Mutations in a minibinder against a CN hydrolase domain-containing protein

Target sequence, from a eumetazoan CN hydrolase domain-containing protein (possibly a single domain): MKNMLKILWNTTVVISDTGNVIGKHRKNHIPRVGDFNESNYYMEGNTGHPVFATRYGKIAINICFGRHHVLNWMMFGLNGAEIVFNPSATIAAEAGSEYMWNIEARNAAITNCYFTAAINRVGYEEFPNEFTSADGKPAHKDLGLFYGSSYFCGPDGVRCPGLSRTKDGLLIGVMDLNMNRQIKDRRCYYMTQRLDMYADSLRKVLDLDYKAQVVNENDK

Starting binder, 63 residues: SRVPVPVLQSEDASKIRSMQIEPADDDELEVEVYTAKGEIITFRVSADSTGQEIAEEVLRRLR

The site comprised a target loop containing Asp156, Val158 and Cys160 to Asp168, followed by a strand from Gly169 to Val174. The first strand of the binder lay along the target strand, with backbone hydrogen bonds from binder Arg17, Met19 and Ile21 to target Val174, Ile172 and Leu170, respectively. Binder Val3, Val5 and Pro6 covered target Leu170 and Ile172, while binder Tyr34 and Ile40 rested against target Pro161.

All structures and binding effects described here were computed, and none was observed experimentally. Each design was compared with the template, the best design up to that point. All mutations were in the binder.

Design 1. Following Pro4Leu, Glu22Asp and Ile40Leu, the complex was predicted to be less stable. The variant could not be placed reliably, so its contacts were unknown. In the template, Glu22 lay against target Leu163 and hydrogen-bonded to Ser164, Ile40 met Pro161, and Pro4 only grazed Leu170. The shorter aspartate may have fallen short of Ser164, but the three effects could not be separated. The starting binder remained the template.

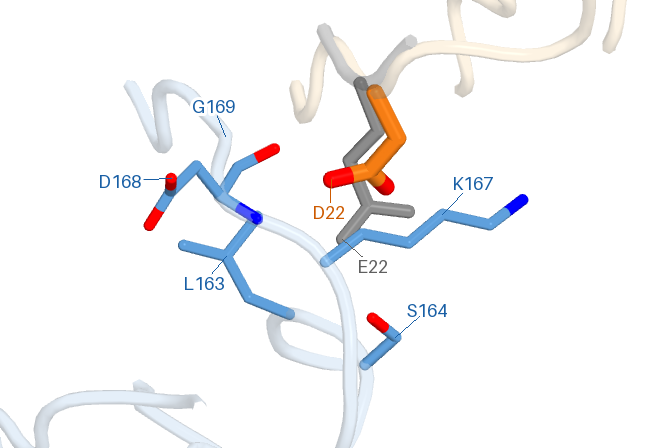
Glu22Asp overlaid on the earlier pose near target Leu163 and Ser164, with the old side chain gray, the new one orange and target residues blue. Dashes in these pictures mark polar contacts in a single prediction; some don't hold up in repeat predictions, and the text doesn't count them.

Design 2. If Ile16Leu and Ile21Met were made, the binder was expected to bind equally well. Leu16 settled against target Val174, which Ile16 had scarcely reached. Met21 kept both the backbone hydrogen bond and the nonpolar contact with target Leu170. These exchanges among similarly sized hydrophobic residues appeared to be tolerated as a pair, and neither was kept.

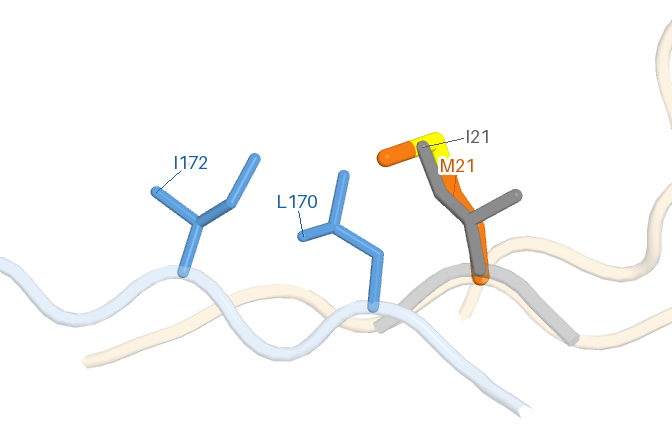
Ile21Met beside target Leu170 and Ile172.

Design 3. With Arg17Ser, Ile21Thr and Ile40Leu, the predicted affinity fell. No dependable binding mode emerged. Arg17 had formed a salt bridge with target Asp156 and lain against Val158, and serine offers neither the charge nor the reach for this. Threonine would also present less nonpolar surface than Ile21 to target Leu170. Either loss, or the change next to target Pro161 at binder position 40, could have contributed. The mutations were discarded.

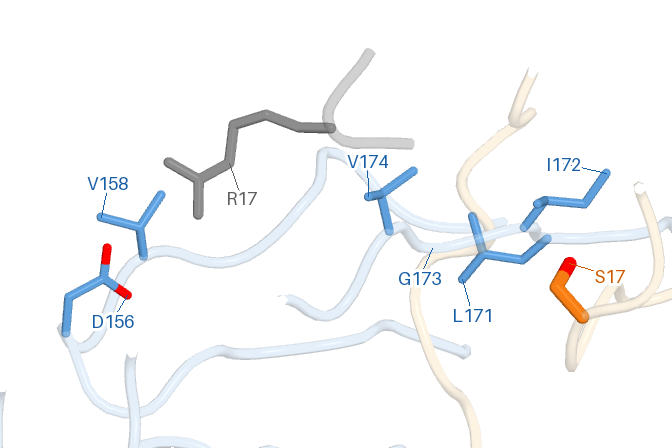
Arg17Ser overlaid on the earlier pose near target Asp156, Val158 and Val174.

Design 4. The modelled effect of Glu22Gln was to leave binding about as it was. Gln22 retained the contact with target Leu163 and the hydrogen bond to the Ser164 backbone, but lost the bond to the Ser164 side chain. Elsewhere, binder Ile16 came against target Val174. An amide of the same length evidently could do much of the work of the carboxylate in this setting. The template was unchanged.

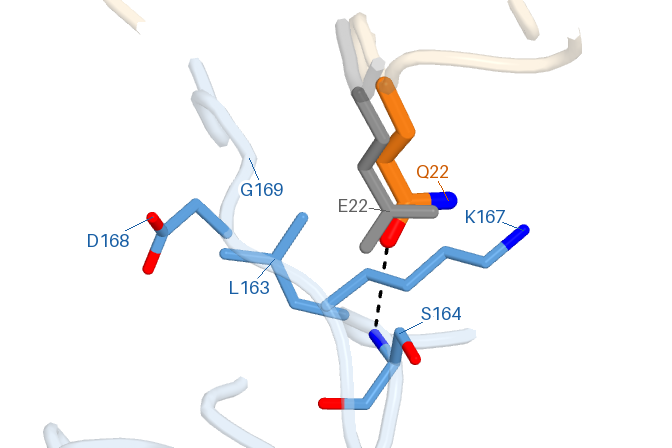
Glu22Gln beside target Leu163, Ser164 and Lys167.

Design 5. The variant with Val3Ile and Ala24Asp seemed, by prediction, to bind more strongly than the template. Ile3, larger by a methylene group, kept the contact with target Leu170 and extended to Gly169. Ala24 had hardly met target Lys167, whereas Asp24 formed a salt bridge with it. Added nonpolar coverage and charge pairing were both plausible sources of the gain, and neither was tested alone. This design became the template.

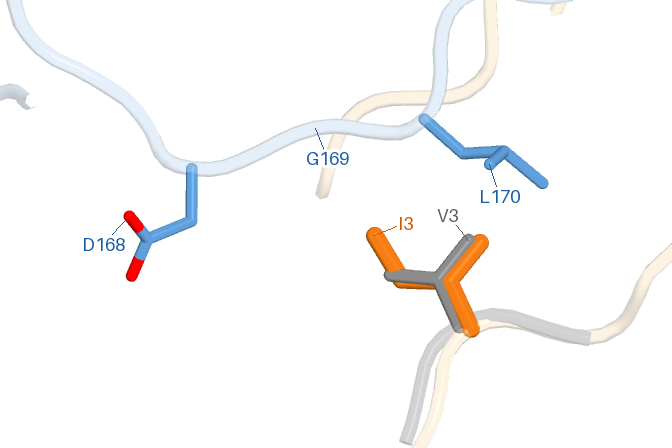
Val3Ile beside target Asp168, Gly169 and Leu170.

Design 6. Following Met19Leu and Pro23Val, the modelled complex was more stable. Leu19 reproduced the backbone hydrogen bond and side-chain contact that methionine had made with target Ile172. At binder position 23, a hydrogen bond from the proline backbone to target Lys167 gave way to a backbone-to-backbone bond with Asp168. Valine has the amide hydrogen that proline lacks and is well suited to strands, so it may have extended the pairing, although Leu19 could also have helped. Both mutations were carried forward.

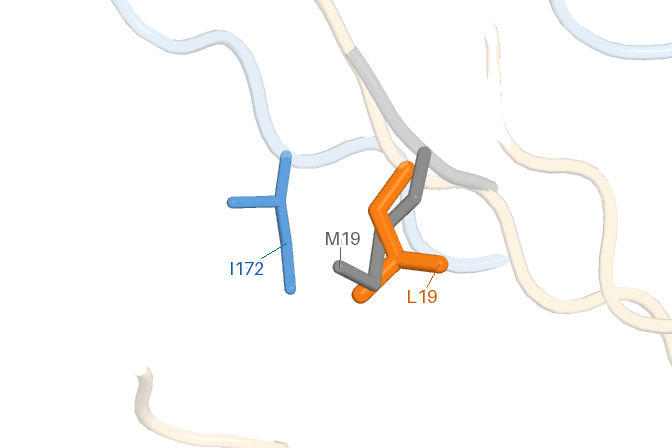
Met19Leu beside target Ile172.

Design 7. If Gln20Lys was made, the binder was expected to bind better. Lys20 kept the hydrogen bond to the backbone of target Gly162 and the contact with Leu163, but lost contact with Leu171. Binder Ser18 newly met target Cys160. Lysine can lay its aliphatic stem on a leucine while its amino group donates to a carbonyl, though the contacts alone did not show why it outperformed glutamine. Lys20 entered the template.

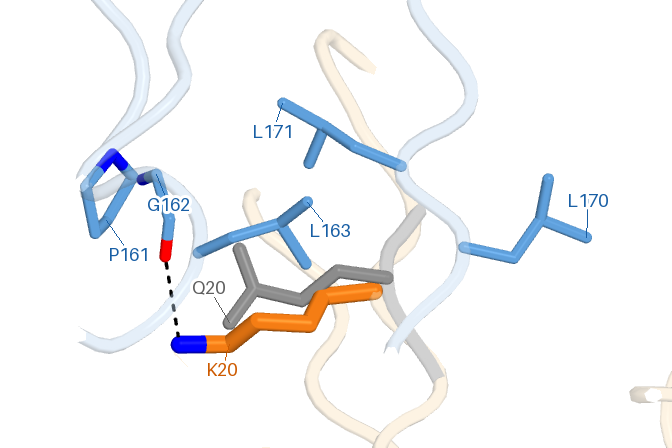
Gln20Lys beside target Gly162, Leu163 and Leu171.

Design 8. With Ser18Gln, the computed affinity stayed about where it was. Serine had touched only target Cys160, whereas the longer glutamine also reached Leu171 and hydrogen-bonded to the Pro161 backbone. Binder Lys20 also came against Leu171. However, binder Arg17 lost its salt bridge with target Asp156 and its contact with Val158, and binder Ile16 left Val174. Gains and losses may have cancelled, and the mutation was not adopted.

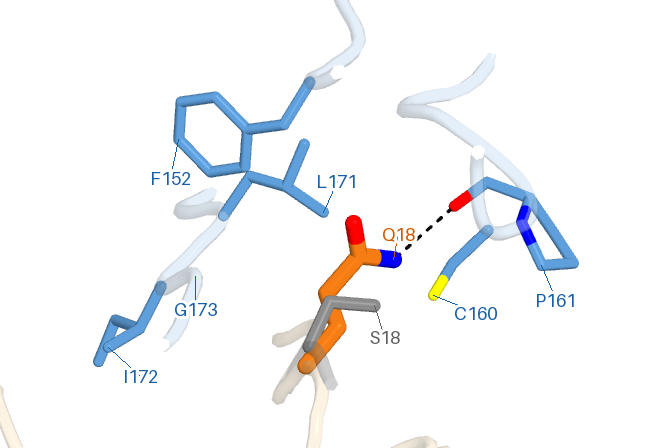
Ser18Gln beside target Cys160, Pro161 and Leu171.

Design 9. The predicted effect of Leu19Tyr was to weaken binding. Tyr19 preserved the backbone hydrogen bond and side-chain contact with target Ile172. Binder Lys20 gained target Leu171, and binder Glu32 lost a contact with Pro161. These small shifts did not clearly explain the result. A bulky ring with a hydroxyl group may have fitted Ile172 less well than an aliphatic chain. Leu19 was retained.

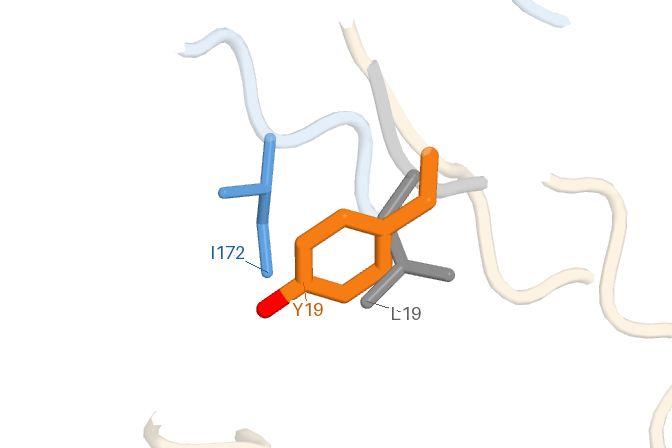
Leu19Tyr beside target Ile172.

Design 10. The Glu22Gln variant of the current template appeared, in the model, to bind less strongly. Glu22 had contacted target Leu163, Ser164 and Lys167, with hydrogen bonds to the backbone and side chain of Ser164. Gln22 kept only the Lys167 contact, and binder Val23 lost its backbone bond to target Asp168. The same mutation had been neutral in design 4, which suggested that its effect depended on the surrounding binder residues. The template was unchanged.

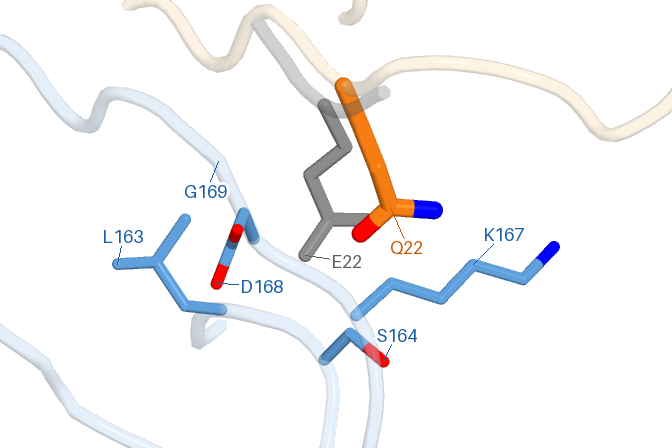
Glu22Gln beside target Ser164, Lys167 and Asp168.

Design 11. Following Ser10Pro, Ser18Gln and Glu22Gln, the complex was predicted to be about equally stable. Neither residue at binder position 10, in the first helix, made lasting contact with the target. Gln18 again added target Leu171 and the Pro161 backbone to its Cys160 contact. Gln22 lay against Ser164 and bonded to its backbone, giving up the other interactions of glutamate. Binder Lys20 and Ile21 gained contacts with target Leu171 and Leu170, respectively, while binder Glu32 left Pro161. Better packing along the strand may have offset the losses at position 22. None of the mutations was kept.

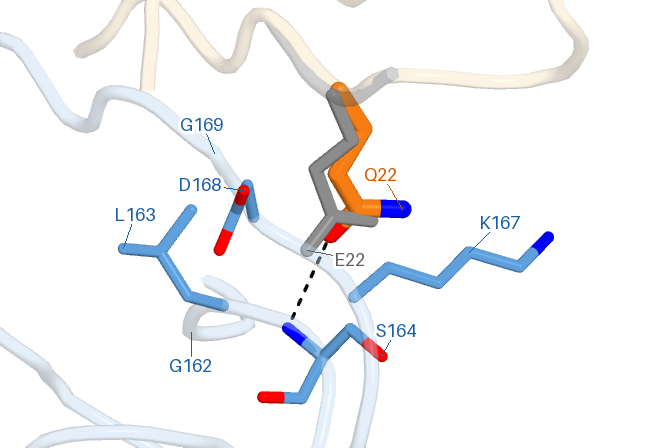
Glu22Gln beside target Leu163, Ser164 and Lys167.

Design 12. If Ser18Gln, Glu22Gln and Glu32Thr were made, the binder was expected to bind better. Gln18 made the same contacts as in designs 8 and 11. Gln22 lay against target Ser164 and now hydrogen-bonded to the backbones of Ser164, Lys167 and Asp168. Its amide can both donate and accept hydrogen bonds, which may have suited this turn. Binder Arg17, Lys20 and Ile21 gained contacts with target Cys160, Leu171 and Leu170, respectively. Thr32 lacked the Pro161 contact of Glu32, and binder Asp24 lost its salt bridge with Lys167. Comparison with design 11 hinted at an indirect benefit from Thr32, but the two designs also differed at position 10. All three mutations were carried forward.

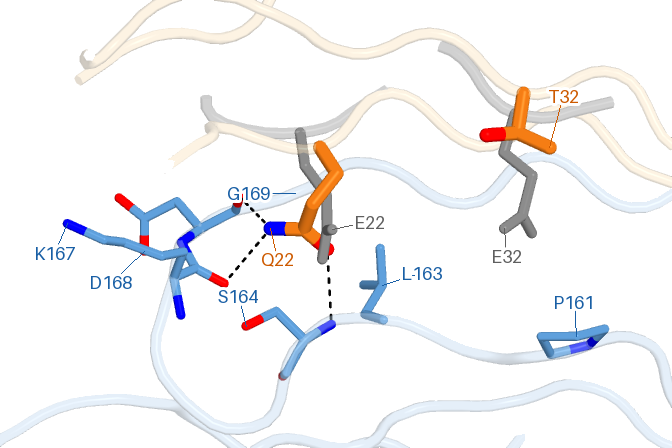
Glu22Gln and Glu32Thr with target Pro161, Ser164, Lys167 and Asp168.

Design 13. With Gln18Leu and Leu19Ser, the predicted affinity fell sharply. The variant had no trustworthy placement on the target. A leucine side chain could not replace the hydrogen bond from Gln18 to the target Pro161 backbone, and serine would cover much less of target Ile172 than Leu19 had. Either change may have undermined the middle of the paired strand. Both were rejected.

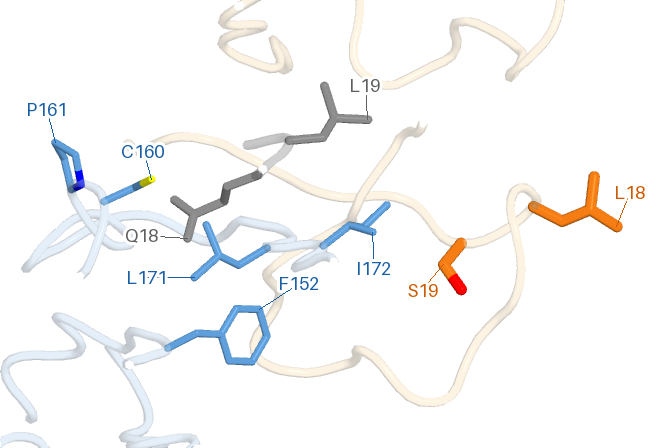
Gln18Leu and Leu19Ser overlaid on the earlier pose near target Cys160, Pro161, Leu171 and Ile172.

Design 14. The computed effect of Pro4Glu, Leu19Lys and Lys20Gln was to weaken binding greatly. The position of the binder was again uncertain. Lys19 would bring a charge to hydrophobic target Ile172, and Glu4 would replace a rigid proline at the edge of Leu170. Gln20 reversed the favorable mutation of design 7, at a position that engaged target Gly162, Leu163 and Leu171. The loss could not be assigned to one mutation, and the template was retained.

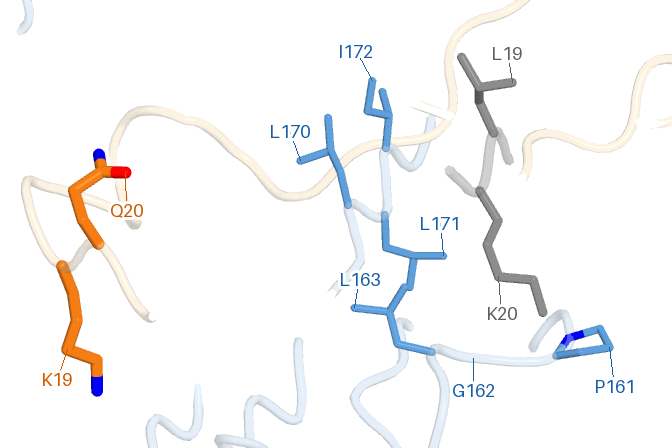
Lys20Gln and Leu19Lys overlaid on the earlier pose near target Gly162, Leu163, Leu171 and Ile172.

Design 15. The Arg17Tyr variant was predicted to bind far less strongly than the template. Arg17 had lain against target Val158 and Cys160 and formed a backbone hydrogen bond with Val174. The binder shifted, and Tyr17 made no persistent contact. Because this template already lacked the salt bridge with Asp156, the loss probably involved the fit of the long, flexible side chain as well as any effect of its charge. Arg17 was retained.

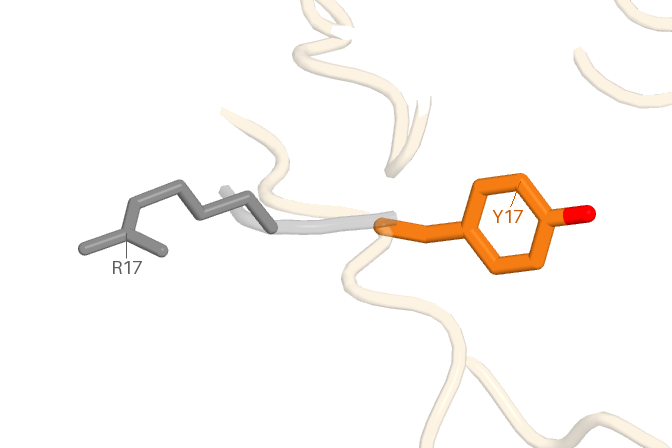
Arg17Tyr, with the earlier binder overlaid on the new pose and no target residue close enough to be drawn.

Design 16. Following Asp24Phe and Asp27Thr, the modelled complex was less stable. Both aspartates had been at the fringe of target Lys167. Phe24 remained similarly marginal, and Thr27 made no sustained contact. Binder Gln22 lost its packing against Ser164 and its hydrogen bonds to the Lys167 and Asp168 backbones. Removing negative charge near the lysine may have loosened this end of the interface. Neither mutation was kept.

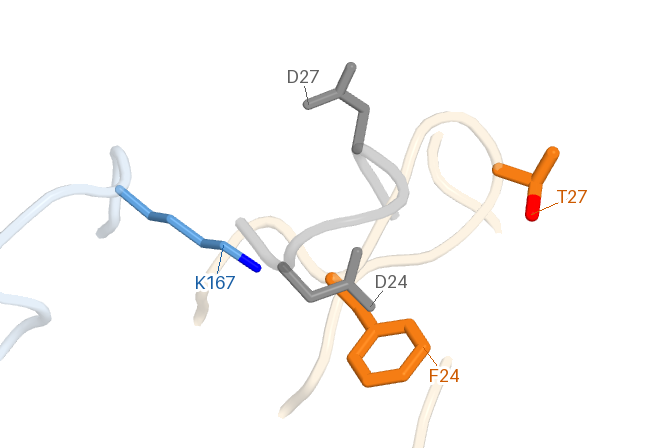
Asp24Phe and Asp27Thr near target Lys167.

Design 12 was the best overall. It carried Val3Ile, Ser18Gln, Met19Leu, Gln20Lys, Glu22Gln, Pro23Val, Ala24Asp and Glu32Thr, and was predicted to bind far better than the starting binder, with a confidently modelled interface.

Final binder sequence: SRIPVPVLQSEDASKIRQLKIQVDDDDELEVTVYTAKGEIITFRVSADSTGQEIAEEVLRRLR

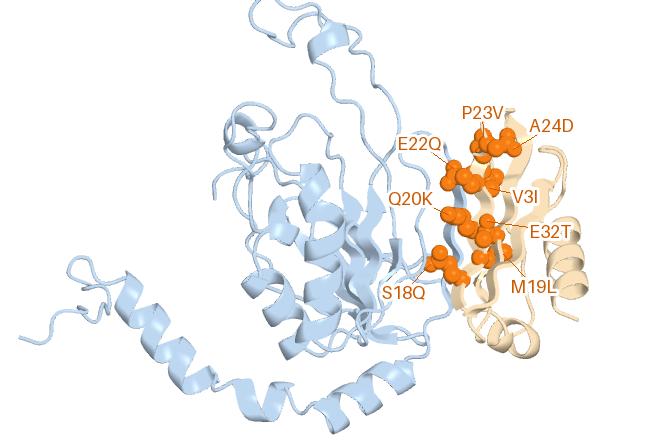
The whole final complex, with the target pale blue, the binder pale orange and side chains that differ from the start as orange spheres.

The predictions favored a binder strand paired with target Asp168 to Val174 through the backbones of binder positions 17, 19, 21 and 23. They favored aliphatic side chains over the hydrophobic residues of the target strand, with binder Leu19 and Pro6 on Ile172 and binder Ile3, Val5 and Ile21 on Leu170. Toward the target loop, they favored long side chains with polar tips: Arg17 along Val158 and Cys160, Gln18 reaching the Pro161 backbone, and Lys20 reaching the Gly162 backbone. Binder Tyr34 covered Cys160 and Pro161 in both the starting and final designs. Gln22 suited the turn from Ser164 to Asp168 only in combination with other mutations, and the best design kept acidic residues near target Lys167.

The predictions disfavored tyrosine at binder positions 17 and 19. With less certainty, because these came in combinations, they also disfavored serine at 17, leucine at 18, serine or lysine at 19, aspartate at 22, leucine at 40, replacement of Pro4, and the joint removal of Asp24 and Asp27.